The starting design is a 65-residue minibinder with two helices and a small sheet, set against the replication terminator protein of Bacillaceae.

Starting binder: SIADAIAQNGSLQIDVIIYNNGDKGIKFELTVKYSNGEEITLSAKESTLDREEIKKEVMEMIDKL

Target: MENNYEINLSKLANGGLQERFNAEMERILDNIADQNTDPGAKRKVTMNITFKPNDNRDIADTVIEVKSTLAPAVGVPTSIVIGQDNDGKVVGQELKSRIKDQTYFDEEGVKTDTGDMIYDLRKSK

Co-folded model of the target and the binder:
């Protein structure tokens, strides 16, 4: 006689929860390895399991949702000039000045002309 | 437990927090929240190497619920 009272999340939905979890974990691990993200930022996988029993409470419809929260890539700065037209309406236009194309190397990597690190060349990629 | 969540007409949320812990490798922590407001935090673990091992270890911790 077999004991059938246990529910294993790894086997739930014929392995569907585990499949969704594995897919999101791969995204997380890729995001951690991505040189354009903060390696120490915390990432998260969330699994939501919702149960909706029927009126007799002998069967429960179950919904599984798996999602992830990744660390973003480094932002891209720009500038918007804000002014008014002849009628006093607020208008905006992106400032399209010349792109700073002067970068320089030192022993640590590629930097902006202000010295901010853009890319660390010391690490193998 | 899962049986308790079913009996309470509710839900369960499992959060796995993952980050690079420097020389100690990848660290992960689990938090379980039930719809009645109860929270459980499972032990933090560290894994230094294999993606498949990390996924397996996390899923094994989840199966202990």

The binder's first strand pairs with the target strand running from Arg43 to Phe51. Its first helix rests on target Ile7, Leu9 and Phe51, and its second lies along the target's helices, from Leu9 to Asp30. All structures and changes in binding described here come from computer prediction, not from the lab. Each mutant is made from, and compared with, the best design so far, called the template. Changes are always in the binder.

Were the binder to carry Ile14→His, Ile54→Met and Met59→Leu, how would it fare? Likely worse than the template. In the second helix, Met59 reaches target Leu9, Ser10, Leu17, Gln18 and Phe21, whereas the shorter, branched leucine keeps only Gln18 and Phe21. That loss may be the cause, though His14 also brings a polar ring against target Met47. Position 54 stays marginal.

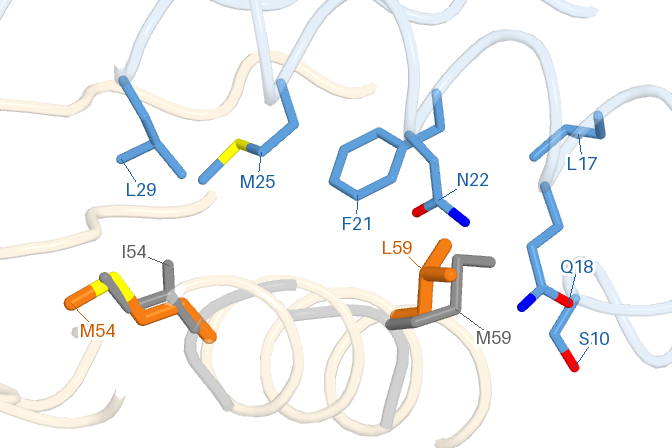
Met59→Leu and Ile54→Met near target Leu17, Phe21 and Leu29, with old side chains gray, new ones orange and target residues blue. These views use one predicted model apiece and draw its polar contacts as dashes; some don't hold up in repeat predictions, and the text doesn't count them.

Are Gly10→Asp, Asp15→Gln, Ile17→Gly and Asp63→Thr expected to enhance or reduce affinity? They are expected to reduce it. The binder's loop loses its backbone hydrogen bond to target Phe51, and its strand gives up a hydrogen bond to target Thr46 and packing on Lys42 and Lys44. Thr63 lacks the aspartate's hydrogen bonds to target Leu9 and Ser10. Any of these could contribute.

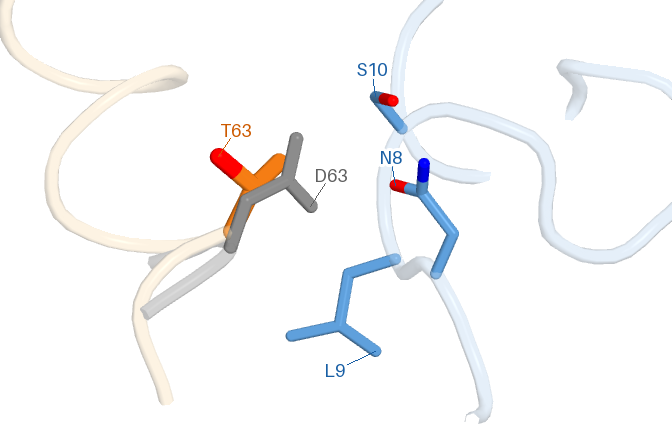
Asp63→Thr beside target Asn8, Leu9 and Ser10.

Is the mutant with Ile18→Val, Val58→Ala and Asp63→Asn worse at binding than the template? No, it is predicted to be equivalent, and the template stays. Val18 still meets target Met25 and Ile28, and Ala58 still meets target Phe21. Asn63 keeps hydrogen bonds to target Ser10, suggesting that this position can do without a charge.

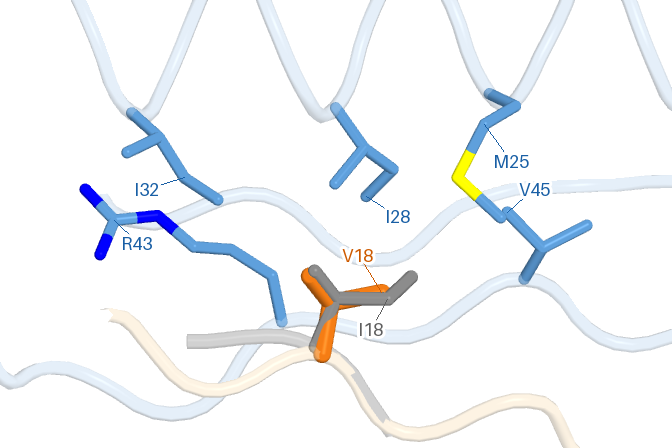
Ile18→Val among target Met25, Ile28 and Ile32.

Does the mutant with Ala3→Leu, Ala7→Gln, Val16→Ile and Asn20→Ala outperform the template? Yes, it is predicted to, and it becomes the template. The extra carbon of Ile16 reaches target Phe21 and Val45, while Ala20 adds a backbone hydrogen bond to target Pro39 at the strand's end. Both are plausible gains. Leu3 and Gln7, in the first helix, have little contact with the target.

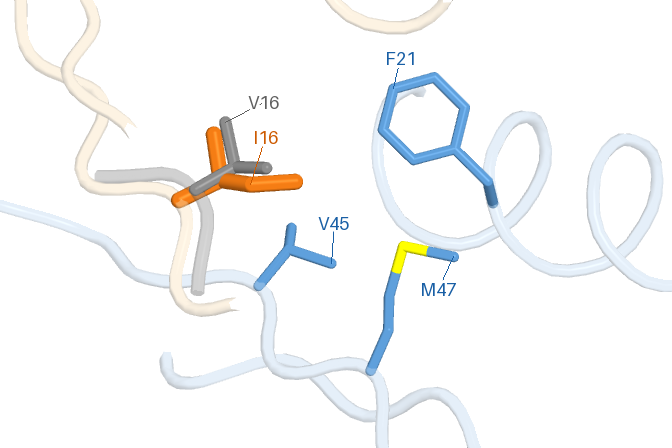
Val16→Ile beside target Phe21, Val45 and Met47.

Do Ile6→Ala, Asn21→Asp and Lys45→Leu leave binding intact? Yes, and they are predicted to improve it, so all are carried forward. Ala6 still touches target Phe51, and binder Leu3 and Ile54 now meet target Ile7 and Leu29, respectively. The smaller residue may let the first helix settle differently, but binder positions 21 and 45, which lack steady target contacts, could act indirectly.

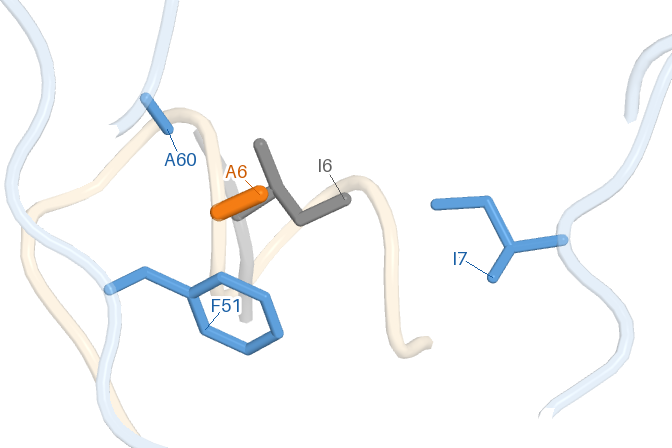
Ile6→Ala near target Ile7, Phe51 and Ala60.

How would the binder fare with Ala6→Ile, Gln8→Lys and Ala20→Asp? Likely worse than the template. The restored Ile6 touches target Phe51 as alanine does, and Asp20 retains the hydrogen bond to target Pro39. Lys8 loses a faint contact with target Arg57, whose charge it shares. These small differences do not clearly explain the drop.

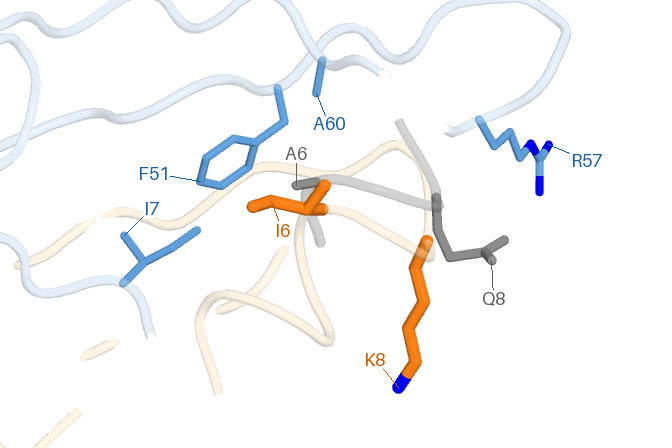
Ala6→Ile and Gln8→Lys near target Phe51 and Arg57.

Should Ile18→Val, Val32→Ala and Leu65→Val raise or lower affinity? They are expected to raise it, and this mutant becomes the template. Val18 keeps target Ile28 and yields target Met25 to binder Phe28. Ala32 is away from the interface, and Val65 grazes target Leu9. The interface may repack, although binder Ile16 loses its side-chain contacts. Since Val18 also appears in a neutral mutant, it cannot take the credit alone.

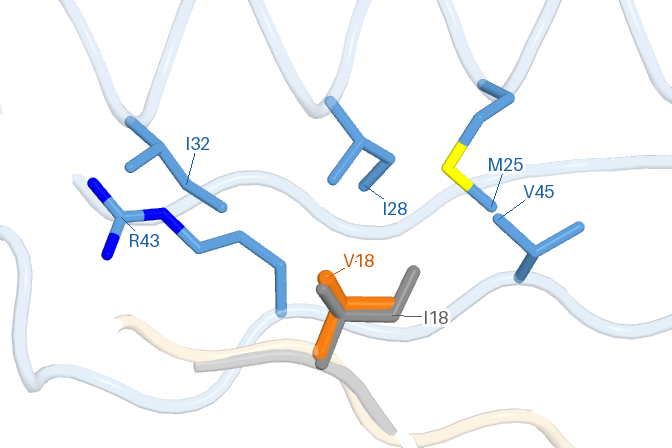
Ile18→Val with target Met25, Ile28 and Val45.

Is the mutant with Gln8→Lys, Ile14→Gln, Ile26→Tyr and Lys55→Glu a poorer binder than the template? Yes, it is predicted to be worse. Lys55 forms a salt bridge with target Glu26, and glutamate replaces that attraction with likely repulsion. Gln14 puts a polar group against target Met47, and binder Ala20 lets go of target Pro39. New packing by Tyr26 on target Leu29 and Ile32 apparently cannot compensate.

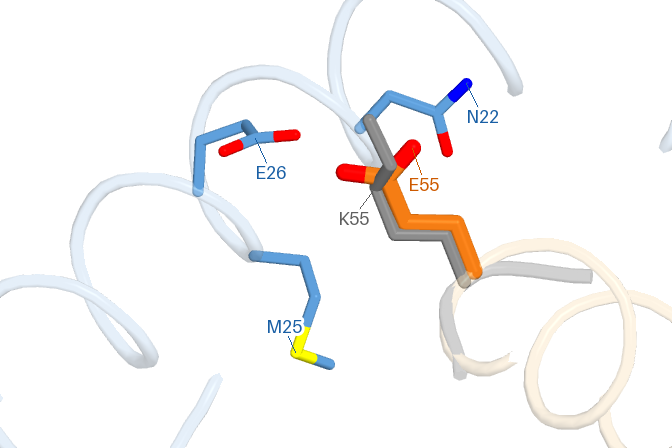
Lys55→Glu facing target Asn22, Met25 and Glu26.

Does the mutant with Leu12→Ala, Ile14→Arg and Lys55→Gly outdo the template? No, it is predicted to fall far short. The strands stay paired, but Ala12 no longer packs against target Ile49, and Arg14 brings a charge to target Met47. Gly55 gives up the salt bridge to target Glu26 and may also weaken the binder's helix.

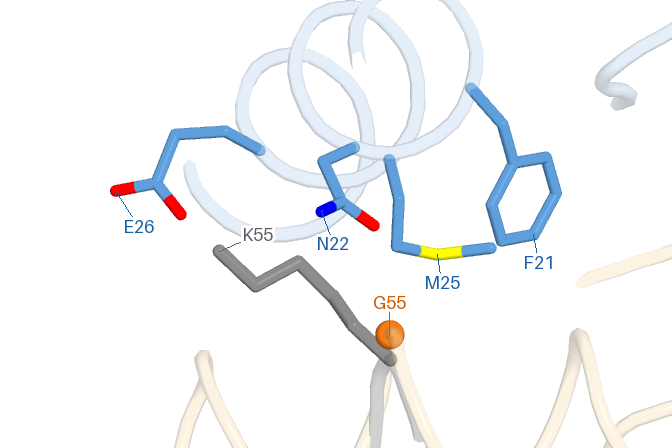
Lys55→Gly opposite target Phe21, Asn22, Met25 and Glu26.

Does binding survive Ala5→Leu, Ala6→Leu and Asn9→Gly? Yes, it is predicted to be essentially untouched, and the template stays. Both leucines lie on target Phe51, and Leu6 also reaches target Ile7. Gly9 loosens the loop's hold on target Pro53, while binder Leu3, Ser11 and Leu12 lose packing. Gains and losses may cancel.

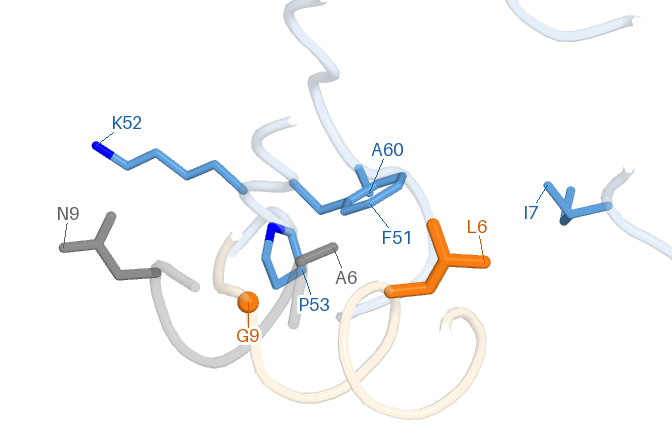
Ala6→Leu and Asn9→Gly near target Ile7, Phe51 and Pro53.

Were the binder given Ile54→Leu, Met59→Lys and Ile62→Leu, how would it compare? Likely worse than the template. Lys59 keeps the polar target residues Ser10 and Gln18 but loses the hydrophobic Leu9 and Leu17, which probably suit uncharged methionine better. Leu62 loses target Phe21. Leu54 gains packing on target Leu29, seemingly too little to make up the difference.

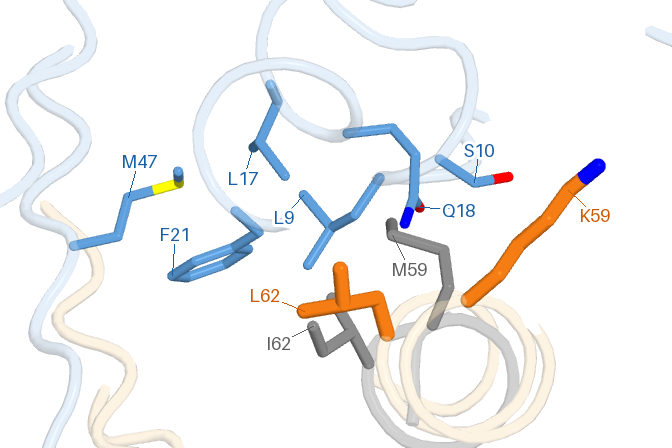
Met59→Lys and Ile62→Leu among target Leu9, Leu17 and Phe21.

Are Val18→Trp, Tyr19→Gln and Ala20→Tyr expected to strengthen or weaken binding? They are expected to weaken it. Trp18 adds packing on target Met25 and Arg43, but binder Phe28 loses Met25, which suggests crowding. Gln19 still lies against target Lys42, while Tyr20 lacks alanine's backbone hydrogen bond to target Pro39.

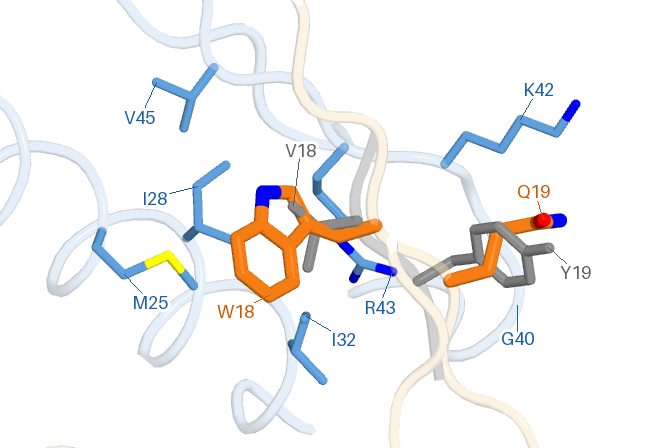
Val18→Trp and Tyr19→Gln near target Met25, Ile28, Lys42 and Arg43.

Is the mutant with Gln13→Phe, Val18→Ile and Asp63→Tyr worse at binding than the template? Yes, according to the prediction. Phe13 adds contact with target Asn48, and Ile18 with target Met25 and Val45. Tyr63, however, rests on target Asn8 and makes none of the aspartate's hydrogen bonds to Leu9 and Ser10. As with threonine here, their loss is a plausible cost.

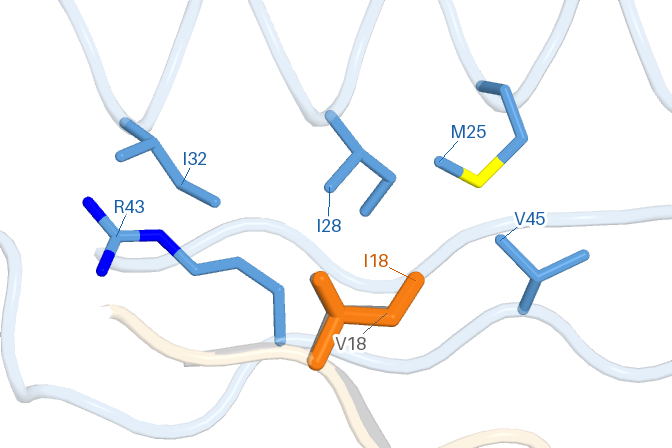
Val18→Ile among target Met25, Ile28 and Val45.

Does the mutant with Leu12→Glu, Ala20→Tyr and Ile62→Trp beat the template? No, it is predicted to bind far worse. Glu12 loses packing on target Ile49 and places a charge in hydrophobic surroundings. Trp62 trades target Phe21 for Leu17, Met47 and Ile49, and its bulk may disturb the fit. Tyr20 keeps its bond to target Pro39 this time.

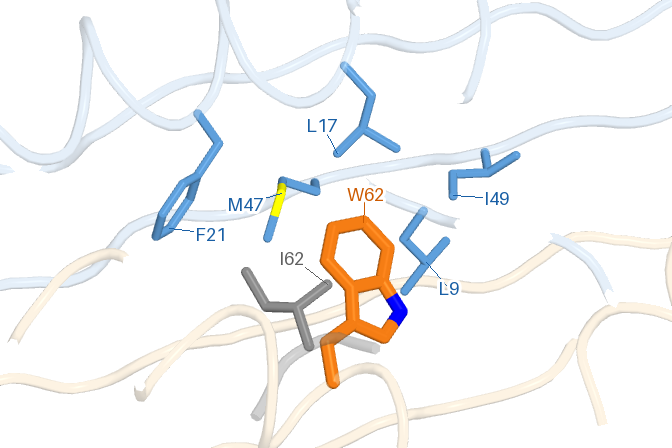
Ile62→Trp among target Leu9, Leu17, Phe21, Met47 and Ile49.

Do Gln13→Lys, Asp15→Ala, Val18→Arg and Ile62→Leu leave binding intact? No, they are predicted to impair it severely. Arg18 shifts from target Ile28 to Ile32, carrying a charge into a hydrophobic patch, and binder Ala20 comes off target Pro39. Ala15 loses the hydrogen bond to target Thr46, and Lys13 moves from Thr46 to Asn48. Leu62 keeps its partners, so the strand is the likelier source of trouble.

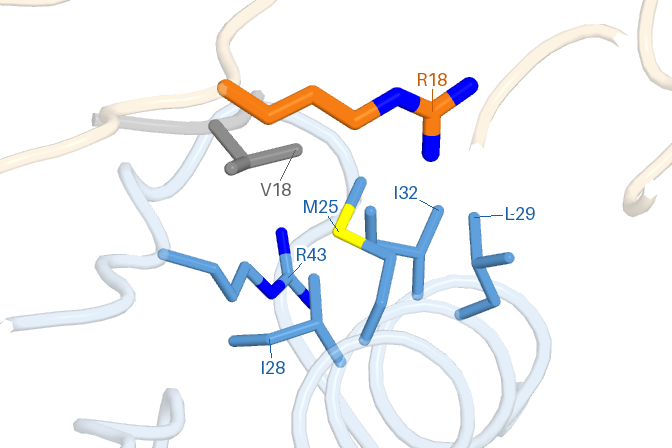
Val18→Arg near target Ile28, Ile32 and Arg43.

How would the binder fare with Ala5→Leu, Ala6→Leu, Asn9→Gly and Val58→Ala? Likely on par with the template, which stays. The first three changes again trade loop contact at target Pro53 for helix contact at target Ile7. Only Val58→Ala separates this mutant from that earlier neutral one, so alanine appears sufficient against target Phe21.

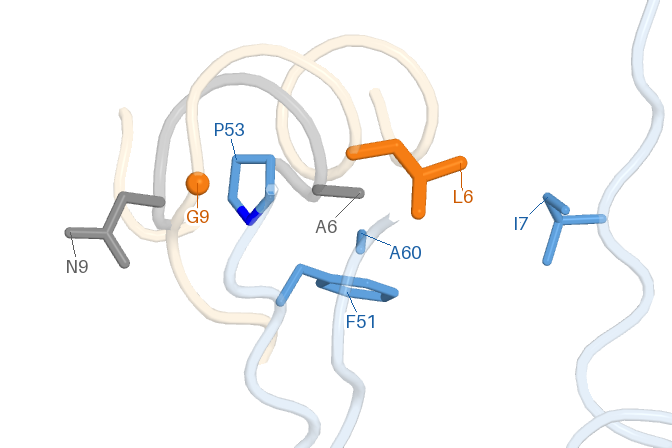
Ala6→Leu and Asn9→Gly near target Ile7, Phe51 and Pro53, with the old binder laid onto the new pose.

Are Gln8→Trp, Ile16→Val and Ala20→Lys expected to enhance or reduce affinity? Neither is expected, so the template is kept. Trp8 lies against target Arg57, Val16 touches target Phe21, and Lys20 preserves the bond to target Pro39, while binder Met59 loses some packing. The result suggests that neither Ile16 nor Ala20 is indispensable.

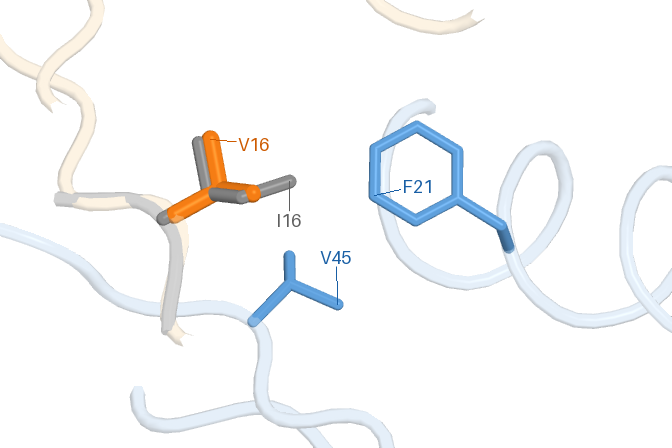
Ile16→Val beside target Phe21 and Val45.

Is the mutant with Ile2→Val, Asn9→Asp and Leu12→Phe a weaker binder than the template? Yes, it is predicted to be. Phe12 spreads from target Ile49 onto Leu9 and Phe51, while Val2 exchanges target Leu9 for Phe51. Asp9 stays on target Pro53. The ring may be too bulky, but the contacts give no clear reason.

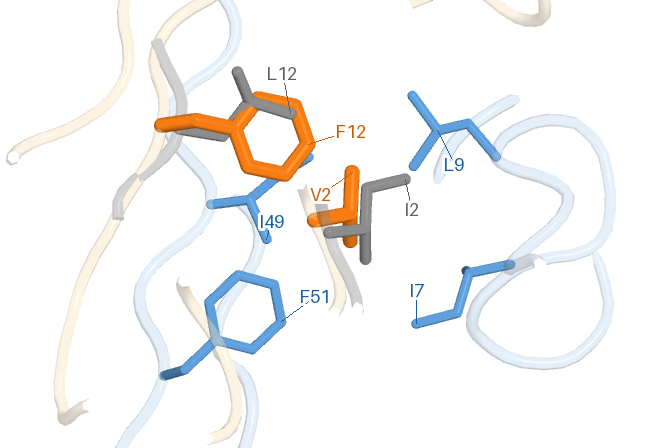
Leu12→Phe and Ile2→Val among target Ile7, Leu9, Ile49 and Phe51.

Does the mutant with Ile14→Tyr, Ile16→Trp and Ala20→Phe outperform the template? No, it is predicted to do far worse. Tyr14 and Trp16 both press on target Met47, and Trp16 also on Phe21 and Val45, while Phe20 stays at target Pro39. Binder Leu12 loses packing on target Ile49, and binder Ile62 on target Phe21, suggesting that the rings push their neighbours aside.

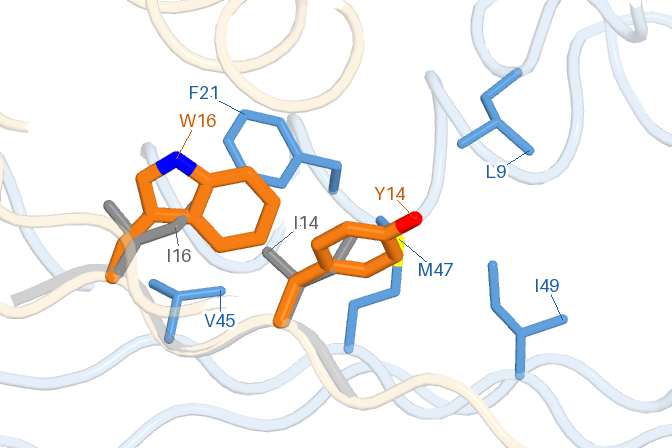
Ile16→Trp and Ile14→Tyr against target Phe21, Val45 and Met47.

The best design overall is the template completed by Ile18→Val, Val32→Ala and Leu65→Val. It also carries Ala3→Leu, Ile6→Ala, Ala7→Gln, Val16→Ile, Asn20→Ala, Asn21→Asp and Lys45→Leu. It is predicted to bind far better than the start, with a confidently modelled interface.

Final binder: SILDAAQQNGSLQIDIIVYADGDKGIKFELTAKYSNGEEITLSALESTLDREEIKKEVMEMIDKV

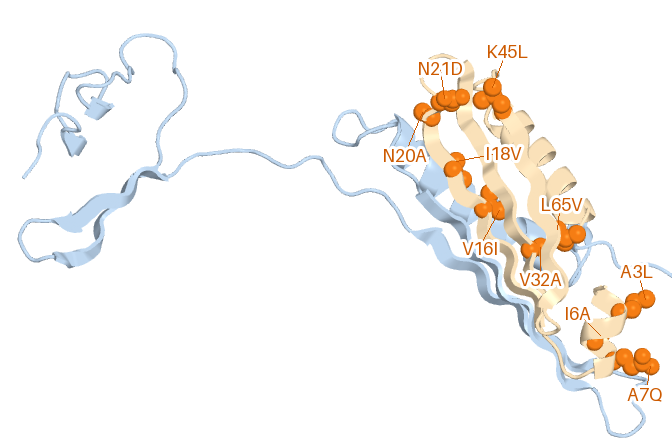
The final complex, with the target pale blue, the binder pale orange and side chains that differ from the start as orange spheres.

Because the changes come in groups, preferences at single positions are inferences. The predictions favor a binder strand paired along the target from Pro39 to Phe51, with Gly10 leading into it and Asp15 bonding to target Thr46. Binder positions 12, 14, 16 and 18 appear to need medium aliphatic side chains: leucine at 12, isoleucine at 14, isoleucine or valine at 16, and valine at 18 in the best design. Every mutant with a charged, polar or aromatic residue at one of these positions fares worse, even when contacts grow.

In the binder's second helix, the predictions favor Lys55 opposite target Glu26, alongside the unchanged Arg51, which pairs with target Glu26 and Asp30. They also favor Met59 and Ile62 against the hydrophobic surface of target Leu9, Leu17 and Phe21, and aspartate or asparagine at 63 to bond with target Ser10. Binder positions 5, 6 and 58 allow some variation in size, and position 20 accepts alanine or lysine. The things to avoid are a negative charge at 55, lost hydrogen bonds at 63, and charges or bulky rings in the hydrophobic core of the interface.